# Fitting an antibody Fv to a Bro-N domain-containing protein

The site on this Bro-N domain-containing protein from Geobacter metallireducens posed a mixed chemical problem. Nonpolar side chains on its strands lay near both acidic and basic residues, so an antibody had to cover a greasy surface while accommodating charges of either sign.

Target sequence: MSKRLSKDIAGKHVSPFEQIKRTNDAGSEFWSSRDFAQILDYADYRNFEQVVTKARTACFNSGQRIDDHFVDVTEMVDLGSGAKRQVKSVFLSRYACYLIVQNADPSKEIVALGQTYCRLPTA

Starting Fv: VH: QVQLVQSGAEVKKPGASVKVSCKASGYTYYYYYIHWVRQAPGQGLEWMGNIKLDNDSTNYAEKFKNRVTMTRDTSISTAYMELSRLRSDDTAVYYCARYNPLLIEHYWGQGTLVTVSS VL: DIVMTQSPLSLPVTPGEPASISCRSSQNLLGLFNRDGLEWYLQKPGQSPQLLIYKKHLRQSGVPDRFSGSGSGTDFTLKISRVEAEDVGVYYCFQRGPDQDTFGQGTKVEIK

Predicted complex (target, then binder):
């Protein structure tokens, strides 16, 4: 079964990146690096951590405050059996997601879709 | 939802130490830092330092560097600030705080009055 | 170390009139690495501080639109267009640096 990529959406389809967006009580949008790694098809999160590190460097070099875009956290995640464990994660702004996608493996189809999603302003 | 509850007021003599606790509740993840800020009577807010939750890394204001120790115990969601060799001018309310500019979240503890008197 | 200097330190006001608080940093907070960490806090009598303004000019949720922040570089301003009795307290500017955070001295706003 193929995973269809979103294209030429007239505002009616929800991209995989929008589906993993979180919103806090103040209405701020953010993403988890754990969810983002899964959407970008990184089987080993440690390989994705290298991508996040490059994105932090790009953020700094672009003149942005890293703390405004990348927040290291520990989250509780479900193990699929009702058990939970603590994992290290990073909460991401939309700009951080853009930088991550720019530094992710370009051979992955989902990465190309993420570049479009993160780059386009909300119309 | 997130609450930071601090330990109760303390009275200490000069030369002693004090350890203030800050317990977080209502919380699904840990922020990068817990910050400590103090306020002497009739004075302004003074940043003392912070501790990173995932590896105990600390960053202390130079004024307090040789007298302060910040620690945490994640099993009970609690951060600690210990100030040693107390002087009368350490009399202040001590706050713990969490703030996050990405999420626009800021939570302050209720403050802990520490009185240092002979 | 960055020093944040507020003026005035005491600001008696008449309700309904505007108020303005100035904050100056000892170092430029703008540059190649834009530092959007300039914040304004209000500490009402007997309370913990609360955030009013973040990123120099954005209001926190629940903060009335009579509060506005502006400025860049070394000079920053908090304005209250029409002061109300509930606005009394001490206002602090706050900057987050790479290794140190700094509060201004505070400006006490009180009713004449």
């Amino acid at each position: 079964m193929s995973k269809r990529l979103s294209k030429d959406i007239a505002g009616k389809h929800v991209s995989p990146f929008e589906q993993i967006k979180r919103t806090n009580d103040a209405g701020s949008e953010f993403w988890s690096s754990r969810d983002f790694a899964q959407i970008l098809d990184y089987a080993d999160y440690r390989n994705f951590e290298q991508v996040v590190t490059k994105a932090r460097t790009a953020c700094f070099n672009s003149g942005q405050r890293i703390d405004d875009h990348f927040v290291d956290v520990t989250e509780m995640v479900d193990l699929g059996s009702g058990a939970k464990r603590q994992v290290k994660s990073v909460f991401l702004s939309r700009y951080a997601c853009y930088l991550i996608v720019q530094n992710a493996d370009p051979s992955k189809e989902i990465v190309a879709l993420g570049q479009t999603y993160c780059r386009l302003p909300t119309a | 939802q997130v609450q930071l509850v601090q330990s109760g007021a303390e009275v200490k003599k000069p030369g002693a130490s004090v350890k203030v606790s800050c317990k977080a509740s209502g919380y699904t993840y840990y922020y990068y830092y817990i910050h400590w800020v103090r306020q002497a009577p009739g004075q302004g807010l003074e940043w003392m330092g912070n501790i990173k939750l995932d590896n105990d890394s600390t960053n202390y204001a130079e004024k307090f560097k040789n007298r302060v120790t910040m620690t945490r115990d994640t099993s009970i969601s609690t951060a600690y600030m210990e100030l040693s060799r107390l002087r009368s001018d350490d009399t202040a309310v001590y706050y713990c705080a969490r703030y996050n500019p990405l999420l626009i979240e800021h939570y302050w503890g209720q403050g802990t009055l520490v009185t240092v008197s002979s | 170390d960055i020093v944040m200097t507020q003026s005035p330190l005491s600001l008696p006001v008449t309700p309904g009139e505007p108020a303005s608080i100035s904050c100056r940093s000892s170092q430029n907070l703008l540059g190649l690495f834009n530092r959007d960490g300039l914040e304004w806090y209000l500490q009402k009598p007997g309370q913990s501080p609360q955030l009013l303004i973040y990123k120099k000019h954005l209001r926190q949720s629940g903060v009335p639109d009579r509060f506005s922040g502006s400025g860049s570089g070394t000079d920053f301003t908090l304005k209250i267009s029409r002061v109300e009795a509930e606005d009394v307290g001490v206002y602090y500017c706050f900057q987050r640096g790479p290794d140190q955070d700094t509060f201004g001295q505070g400006t006490k706003v009180e009713i004449k």

All structures and changes in binding described here came from computation, not experiment. Residues are numbered sequentially along each chain, and antibody residues are marked heavy or light. Each mutant was compared with the parent, the best design up to that point.

## The heavy chain and the target's strands

Changing heavy L to M at position 103, in CDR-H3, left predicted binding essentially unchanged. Like leucine, methionine lay against target F30 and F91 and made a backbone hydrogen bond to target N24. Heavy Y31 also gained a contact with target T74. Another sizeable nonpolar side chain apparently served equally well, and the parent kept its leucine.

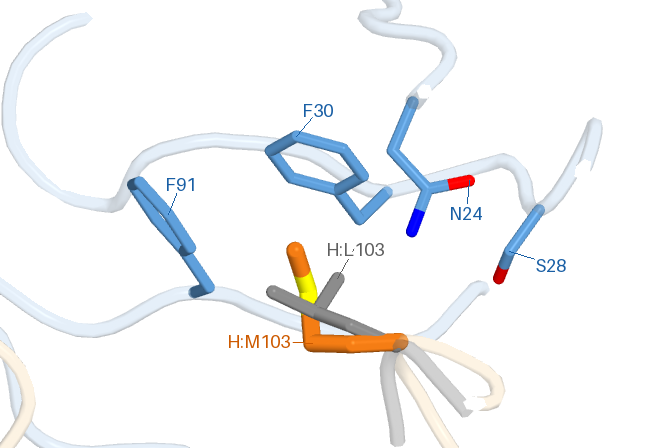
Heavy L to M at position 103, with the old side chain in gray, the new one in orange, and target N24, S28, F30 and F91 in blue. These views use one predicted model apiece and draw its polar contacts as dashes; the text counts only contacts that most of the models share.

Heavy N to K at position 100 was predicted to weaken binding greatly. The asparagine, also in CDR-H3, had rested against target V71, whereas the mutant could not be placed reliably on the target. A long, charged side chain may have been hard to accommodate beside that valine.

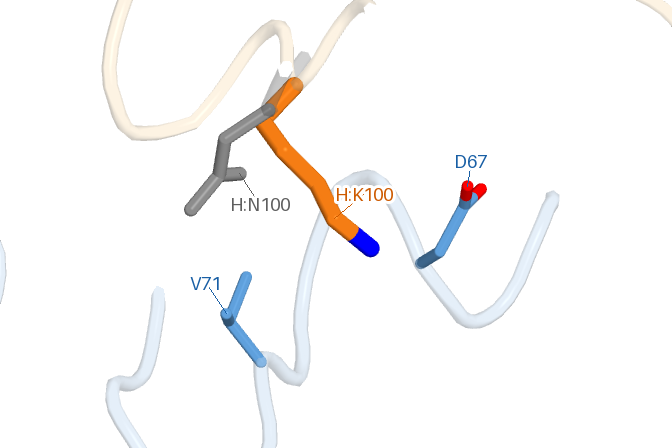
Heavy N to K at position 100, with target D67 and V71.

The next mutant, heavy D to S at position 54 in CDR-H2, was inferior by the score. The aspartate had made no consistent contact with the target, yet the serine version had no dependable binding geometry. The contacts did not explain this loss.

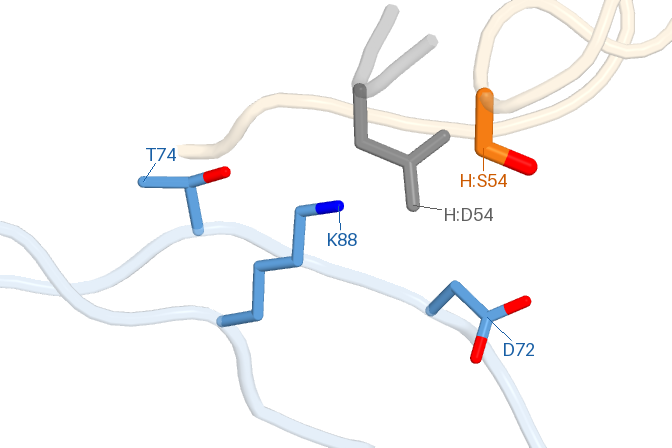
Heavy D to S at position 54, with target D72, T74 and K88.

With heavy N to D at position 100, predicted binding was much weaker. Aspartate nearly matches the shape of the asparagine that touched target V71, but the modelled complex became uncertain. Since both charges had fared badly here, the position probably needed a neutral side chain. Charged groups are costly to pull out of water and set against a nonpolar surface.

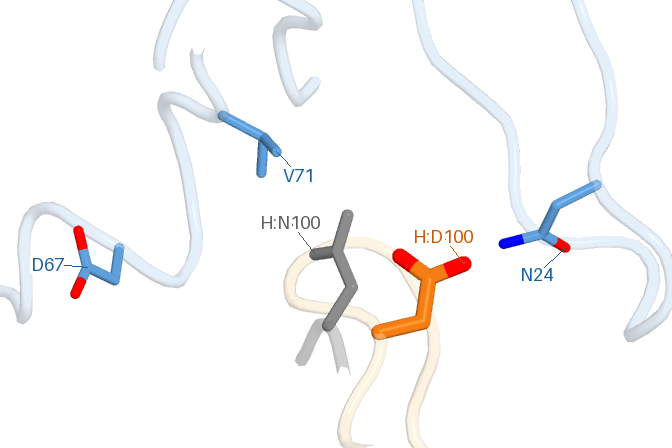
Heavy N to D at position 100, with target N24, D67 and V71.

Heavy L to Y at position 102 was predicted to impair binding severely. This CDR-H3 leucine had nestled among target V71, F91, L92 and S93, and no trustworthy arrangement emerged with tyrosine. The larger ring or its hydroxyl may have suited that mostly nonpolar spot poorly.

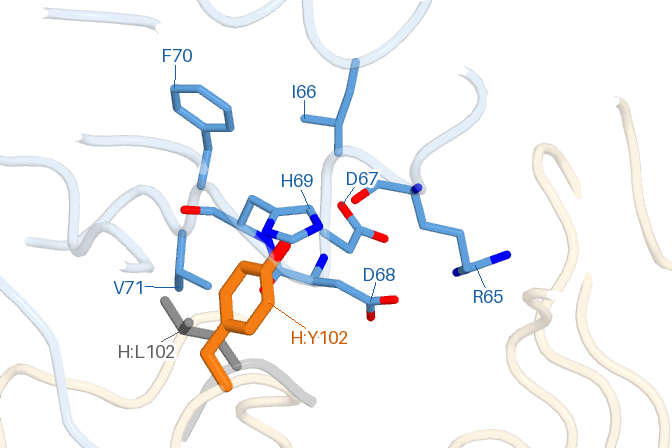
Heavy L to Y at position 102, overlaid on the parent's pose, with target residues R65 through V71.

Heavy L to F at position 102 also gave sharply reduced predicted binding. Phenylalanine lacks the hydroxyl, yet it too left the placement of the Fv in doubt. Polarity alone was therefore unlikely to explain the tyrosine result, and a flat, rigid ring may simply not have fitted leucine's space.

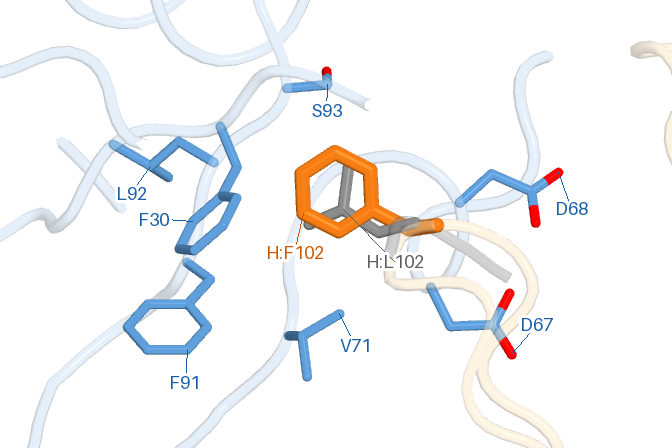
Heavy L to F at position 102, with target F30, D67, D68, V71, F91, L92 and S93.

By the score, heavy L to N at position 102 was far inferior. Asparagine is close to leucine in size and branching, but it offered a polar amide to the patch around target V71 and F91, and the complex was poorly defined. A similar outline was apparently insufficient without nonpolar character.

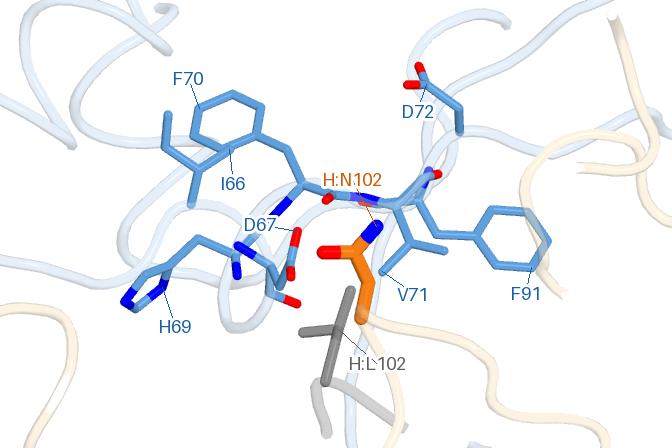
Heavy L to N at position 102, overlaid on the parent's pose, with nearby target residues including V71 and F91.

Predicted binding was much weaker for heavy L to I at position 102. Isoleucine has leucine's volume and greasiness but branches one carbon nearer the backbone, and it yielded no convincing docked structure. Together, the substitutions suggested that this spot selected for both shape and hydrophobicity.

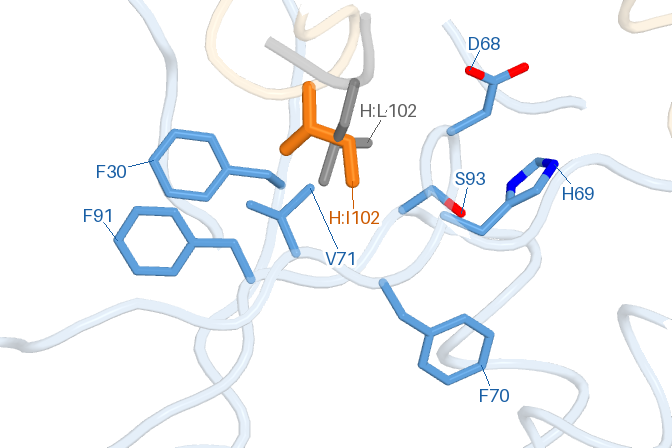
Heavy L to I at position 102, with target residues including F30, V71, F91 and S93.

Heavy L to S at position 103 was predicted to weaken binding greatly. Leucine's contacts with target N24, F30 and F91 gave way to an unresolved pose. Serine has the same backbone groups for hydrogen bonding, so the likelier deficit was nonpolar bulk against the aromatic rings, which methionine had supplied. The starting design remained the parent.

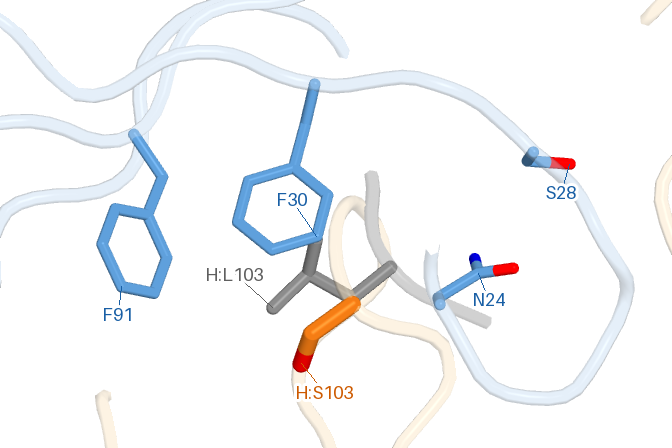
Heavy L to S at position 103, with target N24, S28, F30 and F91.

## CDR-H1 and the strand around target D72

Heavy Y to D at position 31 was predicted to strengthen binding. The tyrosine had only grazed target V71, D72 and V73. With aspartate, the pose shifted and a hydrogen bond formed between the backbones of heavy D31 and target D72.

This placed two negative side chains near each other, so charge complementarity was an unlikely explanation. Removing a bulky, little-used ring may instead have let the backbones approach, although the shifted pose made the cause hard to isolate. This mutant became the parent, and heavy D31 was carried forward.

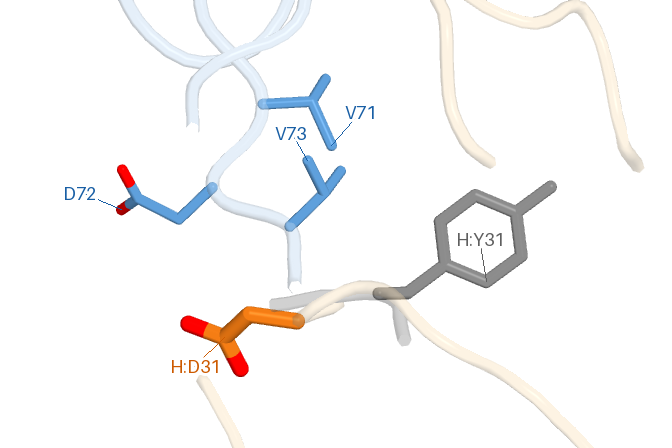
Heavy Y to D at position 31, with target V71, D72 and V73.

## CDR-L3 and the loop around target R65

For light P to L at position 98, predicted binding was greatly reduced. The proline had lain against target G63, and the leucine mutant had no reliable orientation on the target. Proline restricts its own backbone, so the change may have loosened CDR-L3, or the longer side chain may have crowded the target's loop.

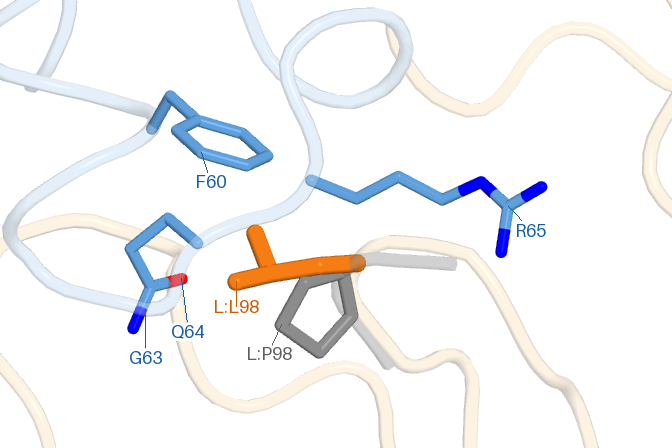
Light P to L at position 98, overlaid on the parent's pose, with target F60, G63, Q64 and R65.

Light R to K at position 96 was inferior by the score. Arginine had leaned against target R65 and formed a salt bridge with target D68, while lysine only brushed both. Elsewhere, heavy I104 gained contact with target S28 and light P98 with target F60, but heavy L103 lost target F91. Lysine seemingly kept a positive charge near R65 while giving up the packing and salt bridge that had offset it.

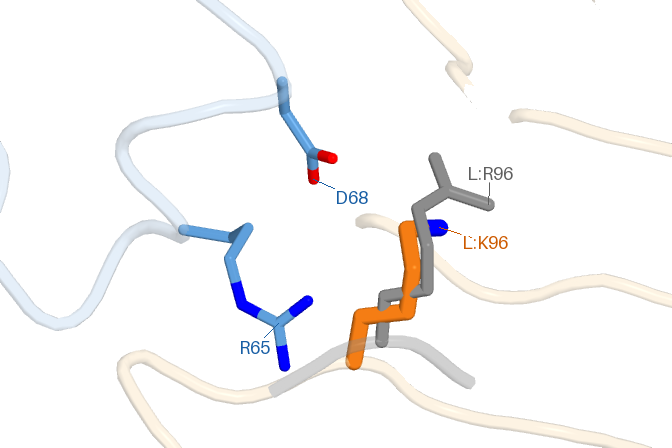
Light R to K at position 96, with target R65 and D68.

Changing light D to V at position 101 was predicted to impair binding severely. The aspartate had formed a salt bridge with target R65, and with valine the complex could not be modelled with confidence. Valine cannot pair with a charge, so the target's arginine had probably lost an important partner.

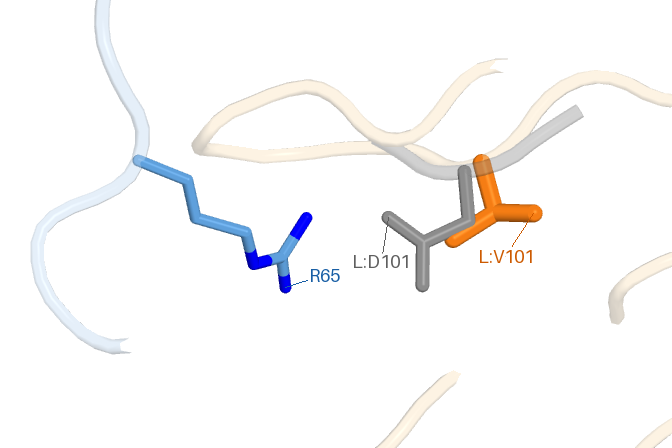
Light D to V at position 101, overlaid on the parent's pose, with target R65.

With light R to L at position 96, predicted binding was much stronger. Leucine kept the contact with target R65 but gave up the salt bridge to target D68. Heavy L103 again lost target F91, so that loss did not distinguish this mutant from the lysine one.

An arginine side chain offers a hydrocarbon stem and a flat face for packing. Leucine probably used that surface without bringing a second positive charge close, a benefit that apparently outweighed the lost salt bridge. The change was kept.

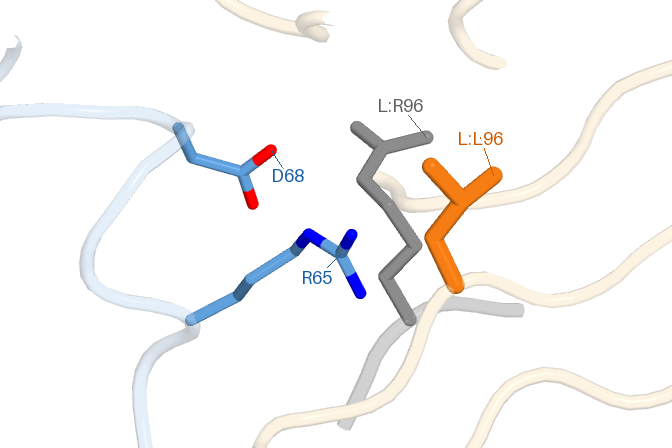
Light R to L at position 96, with target R65 and D68.

## The whole interface

The best design combined heavy Y to D at position 31 with light R to L at position 96. It was far superior to the starting Fv by the score, although its predicted interface carried only moderate confidence.

Final Fv: VH: QVQLVQSGAEVKKPGASVKVSCKASGYTYYDYYIHWVRQAPGQGLEWMGNIKLDNDSTNYAEKFKNRVTMTRDTSISTAYMELSRLRSDDTAVYYCARYNPLLIEHYWGQGTLVTVSS VL: DIVMTQSPLSLPVTPGEPASISCRSSQNLLGLFNRDGLEWYLQKPGQSPQLLIYKKHLRQSGVPDRFSGSGSGTDFTLKISRVEAEDVGVYYCFQLGPDQDTFGQGTKVEIK

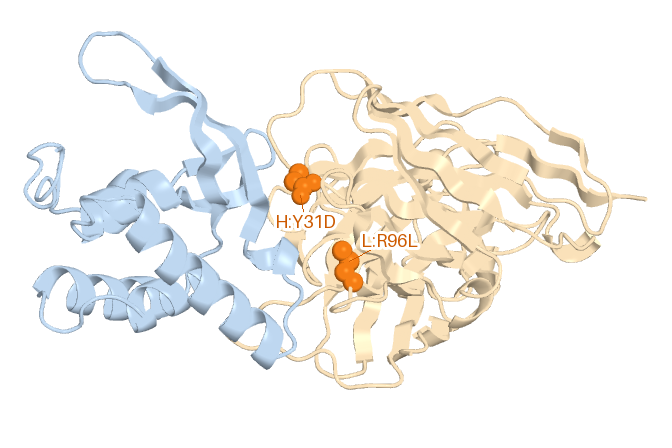
The final complex, with the target in pale blue, the Fv in pale orange, and side chains differing from the start as orange spheres.

The predictions favored a nonpolar CDR-H3 tip against the target's strands. Heavy L102, which in the final model touched target F30, D68, V71, F91, L92 and S93, tolerated none of its replacements. Heavy position 103 needed nonpolar bulk, either leucine or methionine, beside target F30. Heavy position 100 did best with neutral asparagine, and heavy position 31 did better with aspartate, its backbone bonded to target D72, than with tyrosine. Heavy Y29 and Y30 covered target V73 and light F33 met target Y95, Y98 and R119, but those positions went untested.

Around target R65, the predictions favored a division of labor: light L96 for packing, light D101 for the opposite charge, and light P98 retained in the loop. They argued against positive charge at light 96, loss of the acid at light 101, either charge at heavy 100, and rings, polarity or altered branching at heavy 102. They also disfavored a small polar residue at heavy 103 and, for unclear reasons, serine in place of heavy D54.